# Mutations at the interface of a minibinder with a redoxin domain-containing protein

The target was a redoxin domain-containing protein from Chloroflexota.

Target sequence: MKRIFIGLTLFLTACTAATESAPTEKSMPIETEQPQINASLPDLGAAPELTNDTWLNVDAPLRLADLRGKVVIIDMWTFGCINCQHVIPSLKEWDQTYRDQGLVIIGNHYPEFSYEADLDNLKARVLDYGIEYAVAQDNNGKTWRAYDNHYWPTLYLIDKQGHIRYIHIGEGRYEETESAIQALLAEPYSNQ

Starting binder sequence: MTPREFAAEYSEREEDEDALDVYLDAAEEEGYDDERLAGMLRRRNAQLTDEEIELLVQYSRQR

In silico complex, binder last:
């Protein structure tokens, strides 16, 4: 009469991924510099392709299709604009700081006046400012109009997938812009 | 504030001691009317108010 099988009482709630307690304590030397990057940047759509023919500081024209996996800054500028000149020190610093992390800066030079359109003048000013990042001449305004741009200076930050994620009109807000650069550089990229 | 007084204050504020007159001269040489001149000023500094632009346009005509 009656053999009682005592059921197996092994209740294993395996492993939640306890990786959140990865001791980010003490090993987070710079968490205080980037603690507030909580929201993802918006997706403002695919960046228009670059079609410029005349380039400085590069061996061949740059195309956004060839820059997937890089974060790209397009600076809409002209050398005769004082507010554009004020942004250059920050662009130079970001170029030096982030180039090896995958930042590419492109100065799209769209002129107002004949002296701004002159290529020899542009070359001289690029040298005088110590600009080492890529510069594209946009004398026909094709890139300016493709971006629907209206002001100097304007910065467009383009993510590793070729999408515009951040726009800043005018000079200033350099800490905000740098935070956007760092956020986009930190985003994963899979070439598939 | 007069147009001349504002232009001097603007040039000092923007650290633009010679550049304002340079592009006002370039605009005059290329035959800009007041509307086109205002548009050019607006393109170069999105933070300018309409009143400030008008003062700079008046300054350009008075100098």
């Amino acid at each position: 009469m009656k053999r009682i099988f005592i059921g197996l009482t092994l209740f294993l709630t395996a492993c939640t991924a306890a990786t959140e307690s990865a001791p980010t304590e003490k090993s987070m030397p710079i968490e205080t510099e980037q603690p507030q990057i909580n929201a993802s940047l918006p997706d403002l759509g695919a960046a228009p392709e670059l079609t410029n023919d005349t380039w400085l500081n590069v061996d061949a024209p740059l195309r956004l299709a060839d820059l997937r996996g890089k974060v790209v800054i397009i600076d809409m500028w002209t050398f005769g604009c004082i507010n554009c000149q004020h942004v250059i020190p920050s662009l130079k610093e970001w170029d030096q700081t982030y180039r090896d992390q995958g930042l590419v800066i492109i100065g799209n030079h769209y002129p107002e006046f004949s002296y701004e359109a002159d290529l020899d003048n542009l070359k001289a000013r690029v040298l005088d400012y110590g600009i080492e990042y890529a510069v594209a001449q946009d004398n026909n305004g094709k890139t300016w109009r493709a971006y629907d741009n209206h002001y100097w200076p304007t910065l467009y930050l383009i993510d590793k997938q070729g999408h515009i994620r951040y726009i800043h009109i005018g000079e200033g807000r350099y800490e905000e812009t740098e935070s956007a650069i760092q956020a986009l550089l930190a985003e994963p990229y899979s070439n598939q | 504030m007069t147009p001349r007084e504002f232009a001097a204050e603007y040039s000092e504020r923007e650290e633009d001691e010679d550049a304002l007159d340079v592009y006002l001269d370039a605009a005059e040489e290329e035959g800009y009317d007041d509307e086109r001149l205002a548009g050019m000023l607006r393109r170069r500094n999105a933070q300018l108010t309409d009143e400030e632009i008008e003062l700079l346009v008046q300054y350009s005509r008075q100098r």

All structures and binding outcomes were computed, and none was confirmed by experiment.

## 1. Asp16Ile, Tyr32Arg and Arg44Ala

The starting binder, the first working design, received Asp16Ile, Tyr32Arg and Arg44Ala. Its loop residues Asp16 and Tyr32 had touched target Ile82 and the Glu112–Phe113 pair, respectively. Arg44, in helix 3, had engaged target Gly80, Asn83, Phe113, Glu116 and Trp152. The predicted outcome for binding was a steep decline.

No reliable pose emerged, and the mutant was discarded. Alanine could not maintain the salt bridge to Glu116, one plausible cause among the three changes.

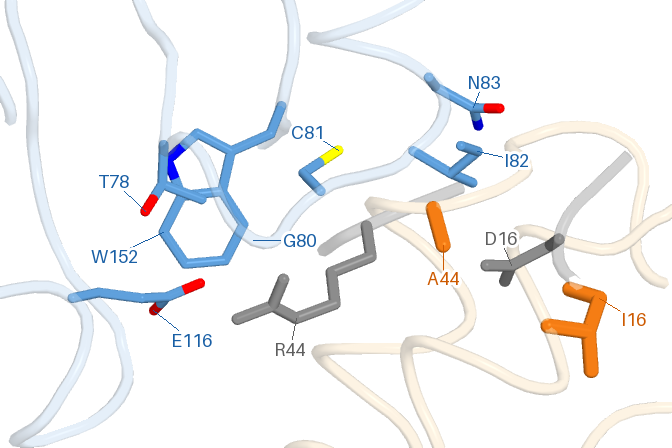
Arg44Ala and Asp16Ile overlaid on the earlier pose, with old side chains gray, new ones orange and target residues, including Ile82 and Glu116, blue. Here and below, any dashes link polar atoms that lie close in one sampled model; the discussion ignores those that don't recur across predictions.

## 2. Ala26Leu and Met40Ile

Binder Ala26, in helix 2, had rested against target Phe113 and Tyr115, and Met40, in helix 3, against target Glu112 and Phe113. With Ala26Leu and Met40Ile present, modelled binding appeared greatly diminished.

Leu26 kept both neighbours, but Ile40 lost Phe113. The branched isoleucine may have lacked methionine's reach, although crowding by leucine could also have contributed.

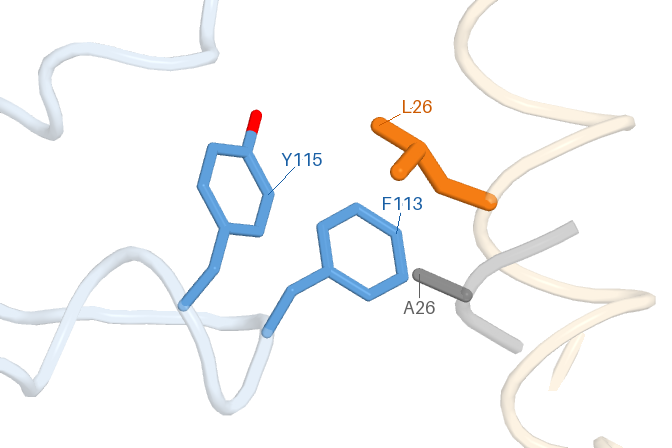
Ala26Leu beside target Phe113 and Tyr115.

## 3. Arg44Lys and Ala46Pro

Arg44Lys replaced the binder arginine that had hydrogen-bonded to the backbone of target Gly80 and paired with Glu116. Ala46Pro altered a loop residue lying against target Tyr151. The prediction suggested better binding, and this mutant became the working design.

Lys44 lost Gly80 and Phe113 but kept the salt bridge and added target Cys81 and Glu112. Pro46 reached target Ile169 as well as Tyr151, while binder Tyr23 and Asn45 gained hydrogen bonds to target Ile82 and Asn83, respectively. Proline may have stiffened the loop and extended its nonpolar contact, but neither mutation was tested alone.

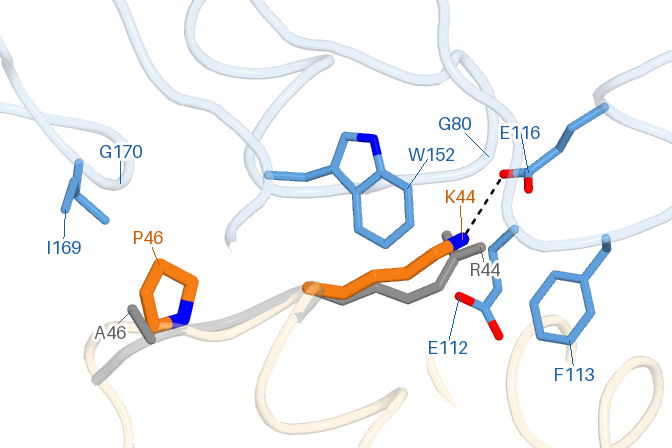
Arg44Lys and Ala46Pro near target Glu116, Trp152 and Ile169.

## 4. Ala27Glu and Tyr32Lys

Ala27Glu, in helix 2, and Tyr32Lys changed two binder residues adjoining target Phe113; the tyrosine had also hydrogen-bonded to target Glu112. The mutant was predicted to bind far less strongly than the working design.

It could not be placed confidently on the target. Charged side chains were probably poor partners for the nonpolar phenylalanine ring.

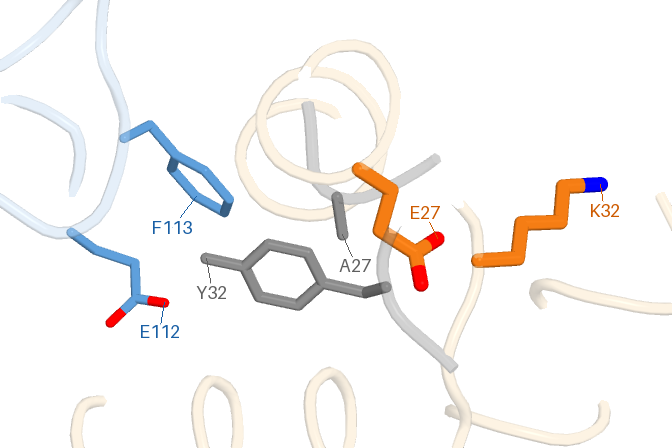
Tyr32Lys and Ala27Glu overlaid on the earlier pose beside target Glu112 and Phe113.

## 5. Asp16Ser and Asn45His

The binder's loops received Asp16Ser and Asn45His. Asp16 had no stable partner at this stage, whereas Asn45 had hydrogen-bonded to target Asn83. The computed result was a large fall in binding.

Both new residues lay against target Ile82, and binder Arg43 reached target His150. These additions apparently did not compensate for the lost bond to Asn83.

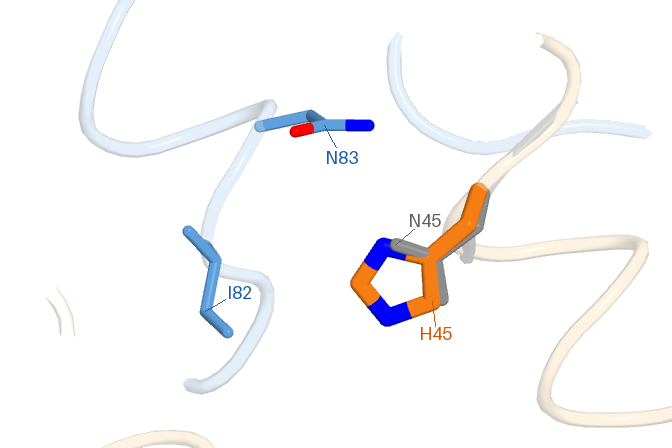
Asn45His beside target Ile82 and Asn83.

## 6. Val22Ala, Tyr32Trp and Pro46Glu

Binder Val22, in helix 2, had grazed target Tyr115; Tyr32 had met target Glu112 and Phe113, and Pro46 target Tyr151 and Ile169. In the presence of Val22Ala, Tyr32Trp and Pro46Glu, predicted binding appeared much reduced.

The binder shifted on the target. Ala22 made no lasting contact, and Trp32 kept its neighbours without the hydrogen bond to Glu112. Glu46 placed a charge against Tyr151 and Ile169, which probably suited that largely nonpolar patch poorly.

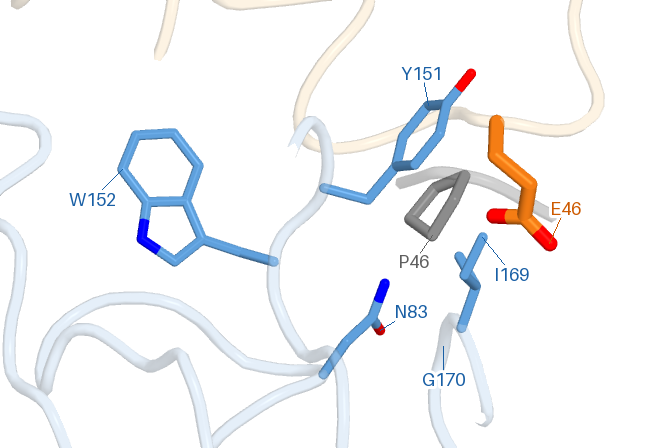
Pro46Glu near target Tyr151 and Ile169.

## 7. Glu14Asp, Ala26Met and Ala27Ile

Binder Glu14, in helix 1, had touched target Ile82 and hydrogen-bonded to His86, while Ala26 and Ala27 had faced target Phe113. Modelling Glu14Asp, Ala26Met and Ala27Ile together suggested far poorer binding.

No dependable complex was obtained. The bulkier side chains may have held helix 2 away from Phe113, and aspartate may have been too short for His86.

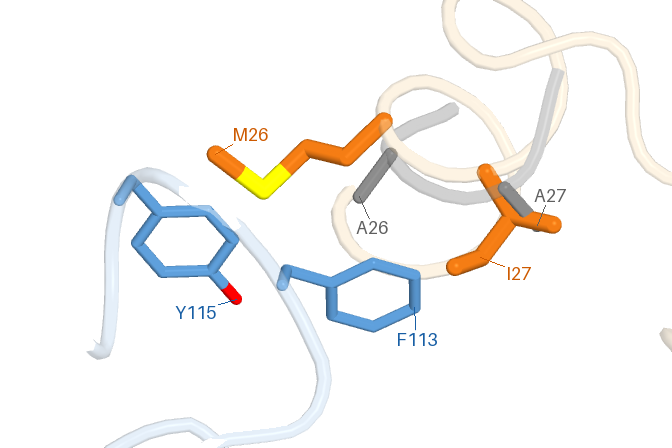
Ala26Met and Ala27Ile overlaid on the earlier pose beside target Phe113 and Tyr115.

## 8. Arg42Gln and Lys44Pro

Arg42Gln and Lys44Pro both fell in binder helix 3. Arg42 had only brushed target Tyr151, whereas Lys44 had engaged target Cys81, Asn83, Glu112, Glu116 and Trp152. This mutant was computed to bind much more weakly than the working design.

Its placement was uncertain. Proline removed the charge that had paired with Glu116 and may also have distorted the end of the helix.

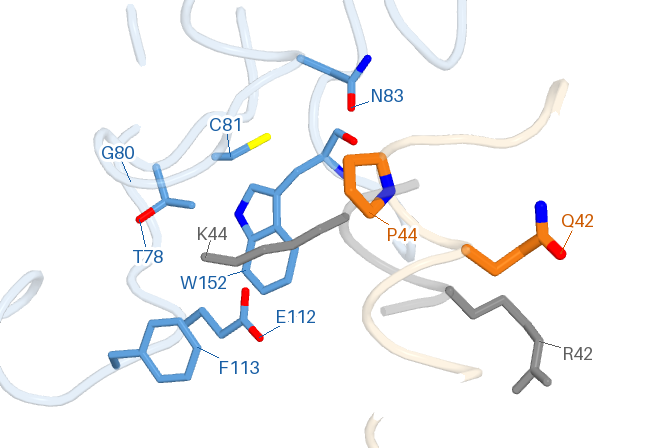
Lys44Pro and Arg42Gln with target Cys81, Asn83 and Trp152.

## 9. Met40Phe, Lys44Trp and Pro46Lys

The binder next received Met40Phe, Lys44Trp and Pro46Lys. Met40 had touched target Glu112 and Phe113, Lys44 had paired with target Glu116, and Pro46 had covered target Tyr151 and Ile169. The outcome was a sharp decline in predicted binding.

Phe40 added target Trp152 and Lys46 kept proline's neighbours, but Trp44 retained only target Cys81. Losing the salt bridge and the backbone hydrogen bond to target Asn83 likely outweighed the added aromatic packing.

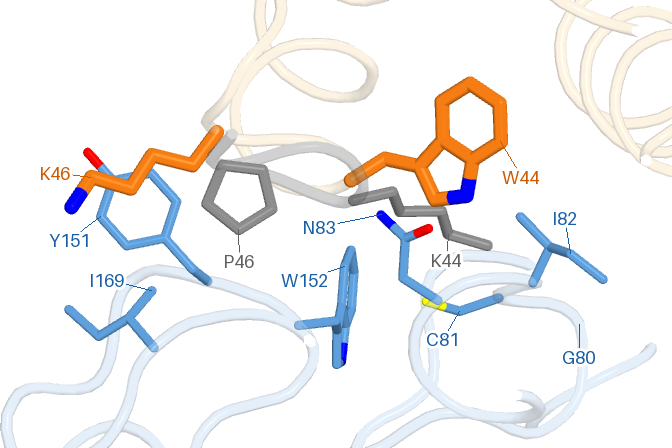
Lys44Trp and Pro46Lys near target Cys81, Tyr151 and Ile169.

## 10. Tyr23Phe and Pro46Thr

Binder Tyr23, in helix 2, had lain along target Gly80, Cys81 and Ile82, hydrogen-bonding to the Ile82 backbone; Pro46 had met target Tyr151 and Ile169. With Tyr23Phe and Pro46Thr, computed binding appeared severely weakened.

There was no trustworthy pose to explain the result. Removal of the tyrosine hydroxyl and loosening of the loop were both possible causes.

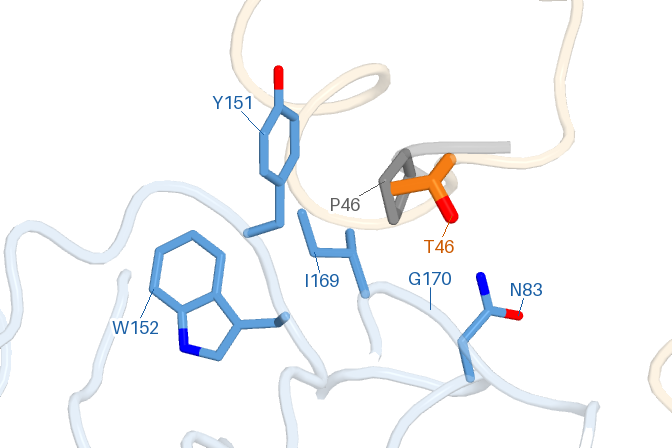
Pro46Thr near target Tyr151 and Ile169.

## 11. Met40Tyr and Gln47His

Binder Met40 had adjoined target Glu112 and Phe113, while loop residue Gln47 had touched target Gly170 and hydrogen-bonded to the Glu171 backbone. The prediction for Met40Tyr with Gln47His pointed to much poorer binding.

Tyr40 added target Trp152, but His47 merely grazed target Ile169, and binder Lys44 lost Glu112. The ring at position 40 may have displaced its neighbours, compounding the loss of the loop's hydrogen bond.

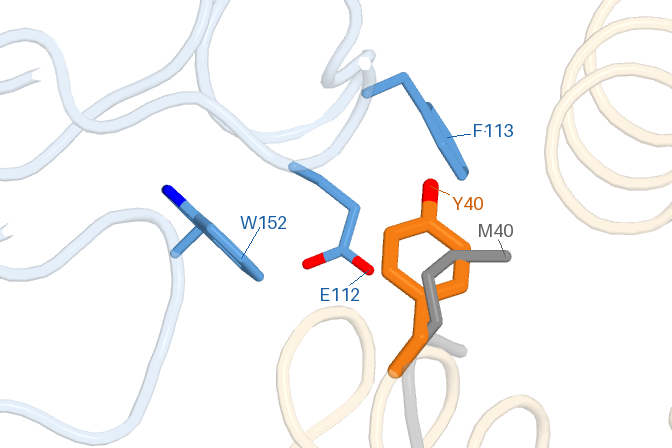
Met40Tyr among target Glu112, Phe113 and Trp152.

## 12. Glu14Gly, Ala27Lys and Pro46Leu

Glu14Gly, Ala27Lys and Pro46Leu altered binder contacts with three target patches: Ile82 with His86, Phe113, and Tyr151 with Ile169, respectively. The mutant was expected to bind far less tightly than the working design.

Modelling gave no convincing arrangement. Plausible reasons included the missing partner for His86, a charge beside Phe113 and a more flexible loop.

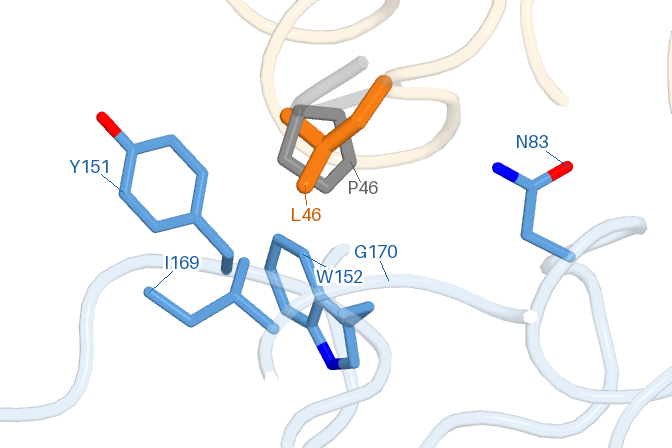
Pro46Leu near target Tyr151, Trp152 and Ile169.

## 13. Glu14Asp and Glu30Arg

Two binder glutamates were changed by Glu14Asp and Glu30Arg. Glu14 had hydrogen-bonded to target His86; Glu30, in helix 2, had touched target Phe113 and bonded to both the backbone and side chain of Ser114. The predicted consequence was a large loss of binding.

The pose was unresolved. Arginine, a hydrogen-bond donor, probably could not replace a carboxylate accepting bonds from Ser114, although shortening residue 14 may also have mattered.

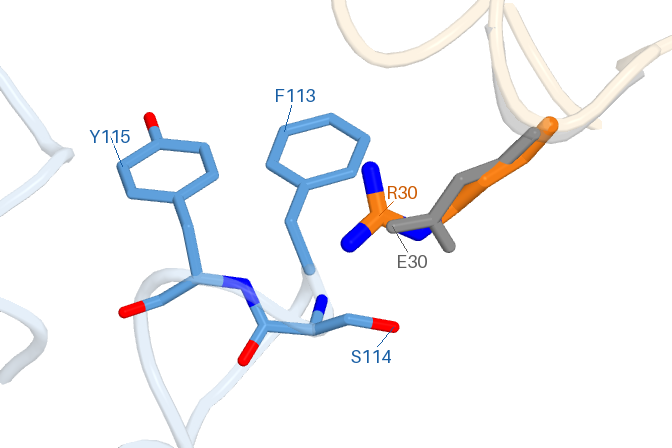
Glu30Arg overlaid on the earlier pose beside target Phe113, Ser114 and Tyr115.

## 14. Asn45Leu and Gln47Arg

Binder Asn45 had hydrogen-bonded to target Asn83, and Gln47 had met target Gly170 and the Glu171 backbone. In the presence of Asn45Leu and Gln47Arg, modelled binding appeared greatly reduced.

Leu45 scarcely reached Asn83, while Arg47 kept the backbone bond but lost Gly170. As with mutant 5, removing the asparagine's polar contact was a likely contributor.

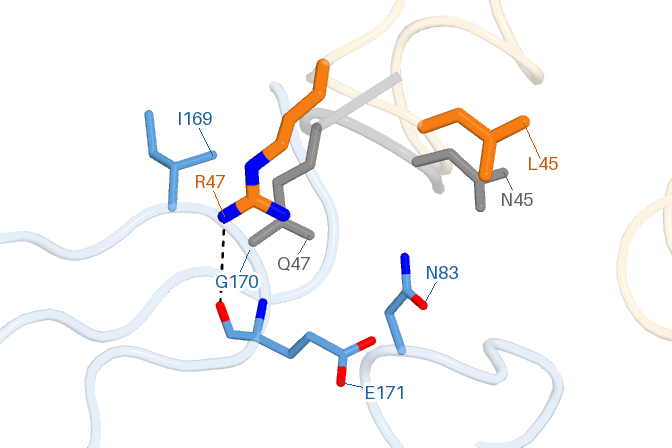
Gln47Arg and Asn45Leu near target Asn83, Gly170 and Glu171.

## 15. Arg42Lys, Arg43Gln and Lys44Arg

Arg42Lys, Arg43Gln and Lys44Arg changed consecutive residues of binder helix 3. Arg42 had skimmed target Tyr151, while Arg43 and Lys44 had both touched target Trp152 and formed salt bridges to Glu112 and Glu116, respectively. The calculation suggested better binding, and the mutant became the working design.

Lys42 stayed peripheral. Gln43 gave up its salt bridge but kept the backbone hydrogen bond to Trp152 and added target His150. Arg44 paired with both glutamates and bonded to the backbone of target Gly80, while binder Tyr23 moved to target Glu112 and Phe113. Arg44 had paired only with Glu116 in the starting binder, so removing the neighbouring charge may have freed Glu112 for it, though no mutant isolated this effect.

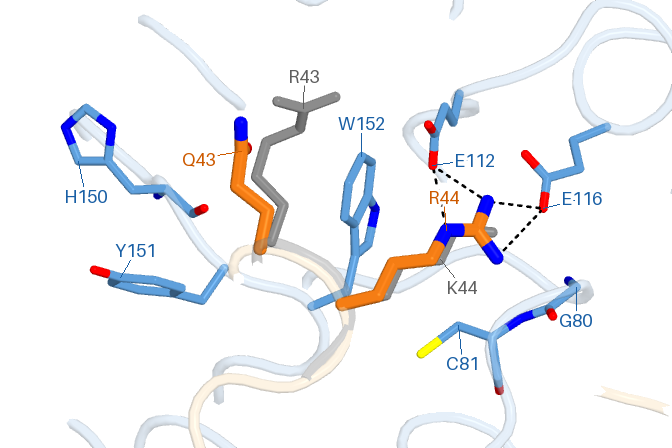
Lys44Arg and Arg43Gln among target Gly80, Glu112, Glu116, His150 and Trp152.

## 16. Glu14Leu and Tyr32Lys

Glu14Leu replaced a binder residue that had touched target Ile82 and bonded to His86, close to the like charge of Glu171. Tyr32Lys replaced a partner of target Glu112 and Phe113. The mutant was predicted to bind much less strongly than the working design.

Leu14 retained only Ile82, and Lys32 made no persistent contact despite the nearby glutamate. Any relief of repulsion was apparently outweighed by lost hydrogen bonds and aromatic packing.

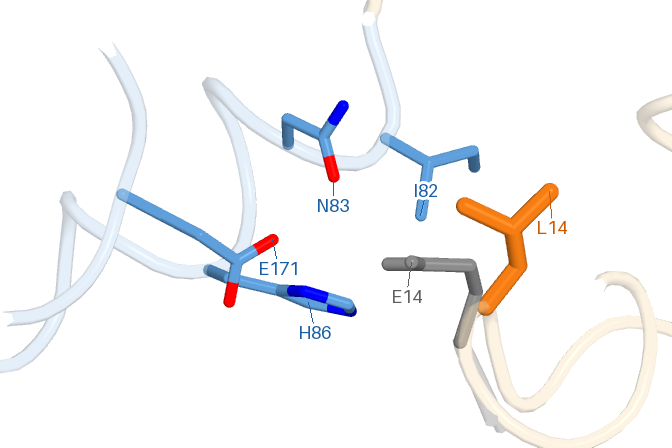
Glu14Leu near target Ile82, His86 and Glu171.

## What the predictions favored

Mutant 15 was the best design, with far better predicted binding than the start. Because position 44 had returned to arginine, its net mutations were Arg42Lys, Arg43Gln and Ala46Pro.

Final binder sequence: MTPREFAAEYSEREEDEDALDVYLDAAEEEGYDDERLAGMLKQRNPQLTDEEIELLVQYSRQR

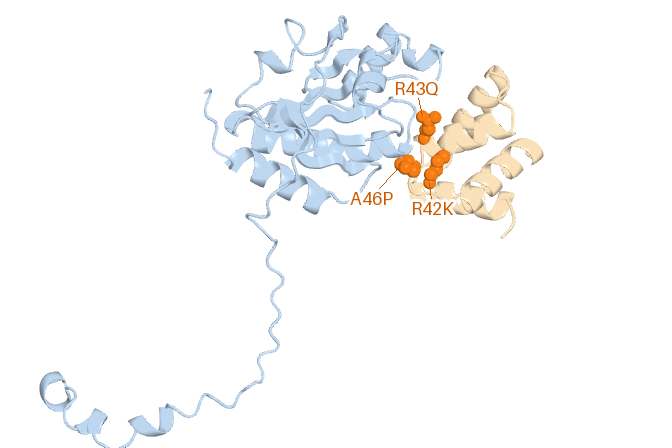
The final complex, with the target pale blue, the binder pale orange and side chains differing from the start as orange spheres.

The predictions favored a long, positive side chain at binder position 44, facing target Glu112 and Glu116. In the best design this was arginine, accompanied by a neutral Gln43 against target His150 and Trp152, and by Pro46 on target Tyr151 and Ile169.

Around target Glu112 and Phe113, they favored binder tyrosines at 23 and 32, each supplying a ring and a hydroxyl, together with small residues at 26 and 27, glutamate at 30 and flexible methionine at 40. The best design also retained Glu14 against target His86 and amide side chains at 45 and 47 near target Asn83.

Every mutant combined several changes, so these preferences remained inferences. The binder changes to avoid were those that accompanied large predicted losses: bulk at 26, bulk or charge at 27, positive charge at 30 or 32, branched or aromatic residues at 40, removal of the charge at 44, and replacement of Glu14, either tyrosine, the loop amides or Pro46.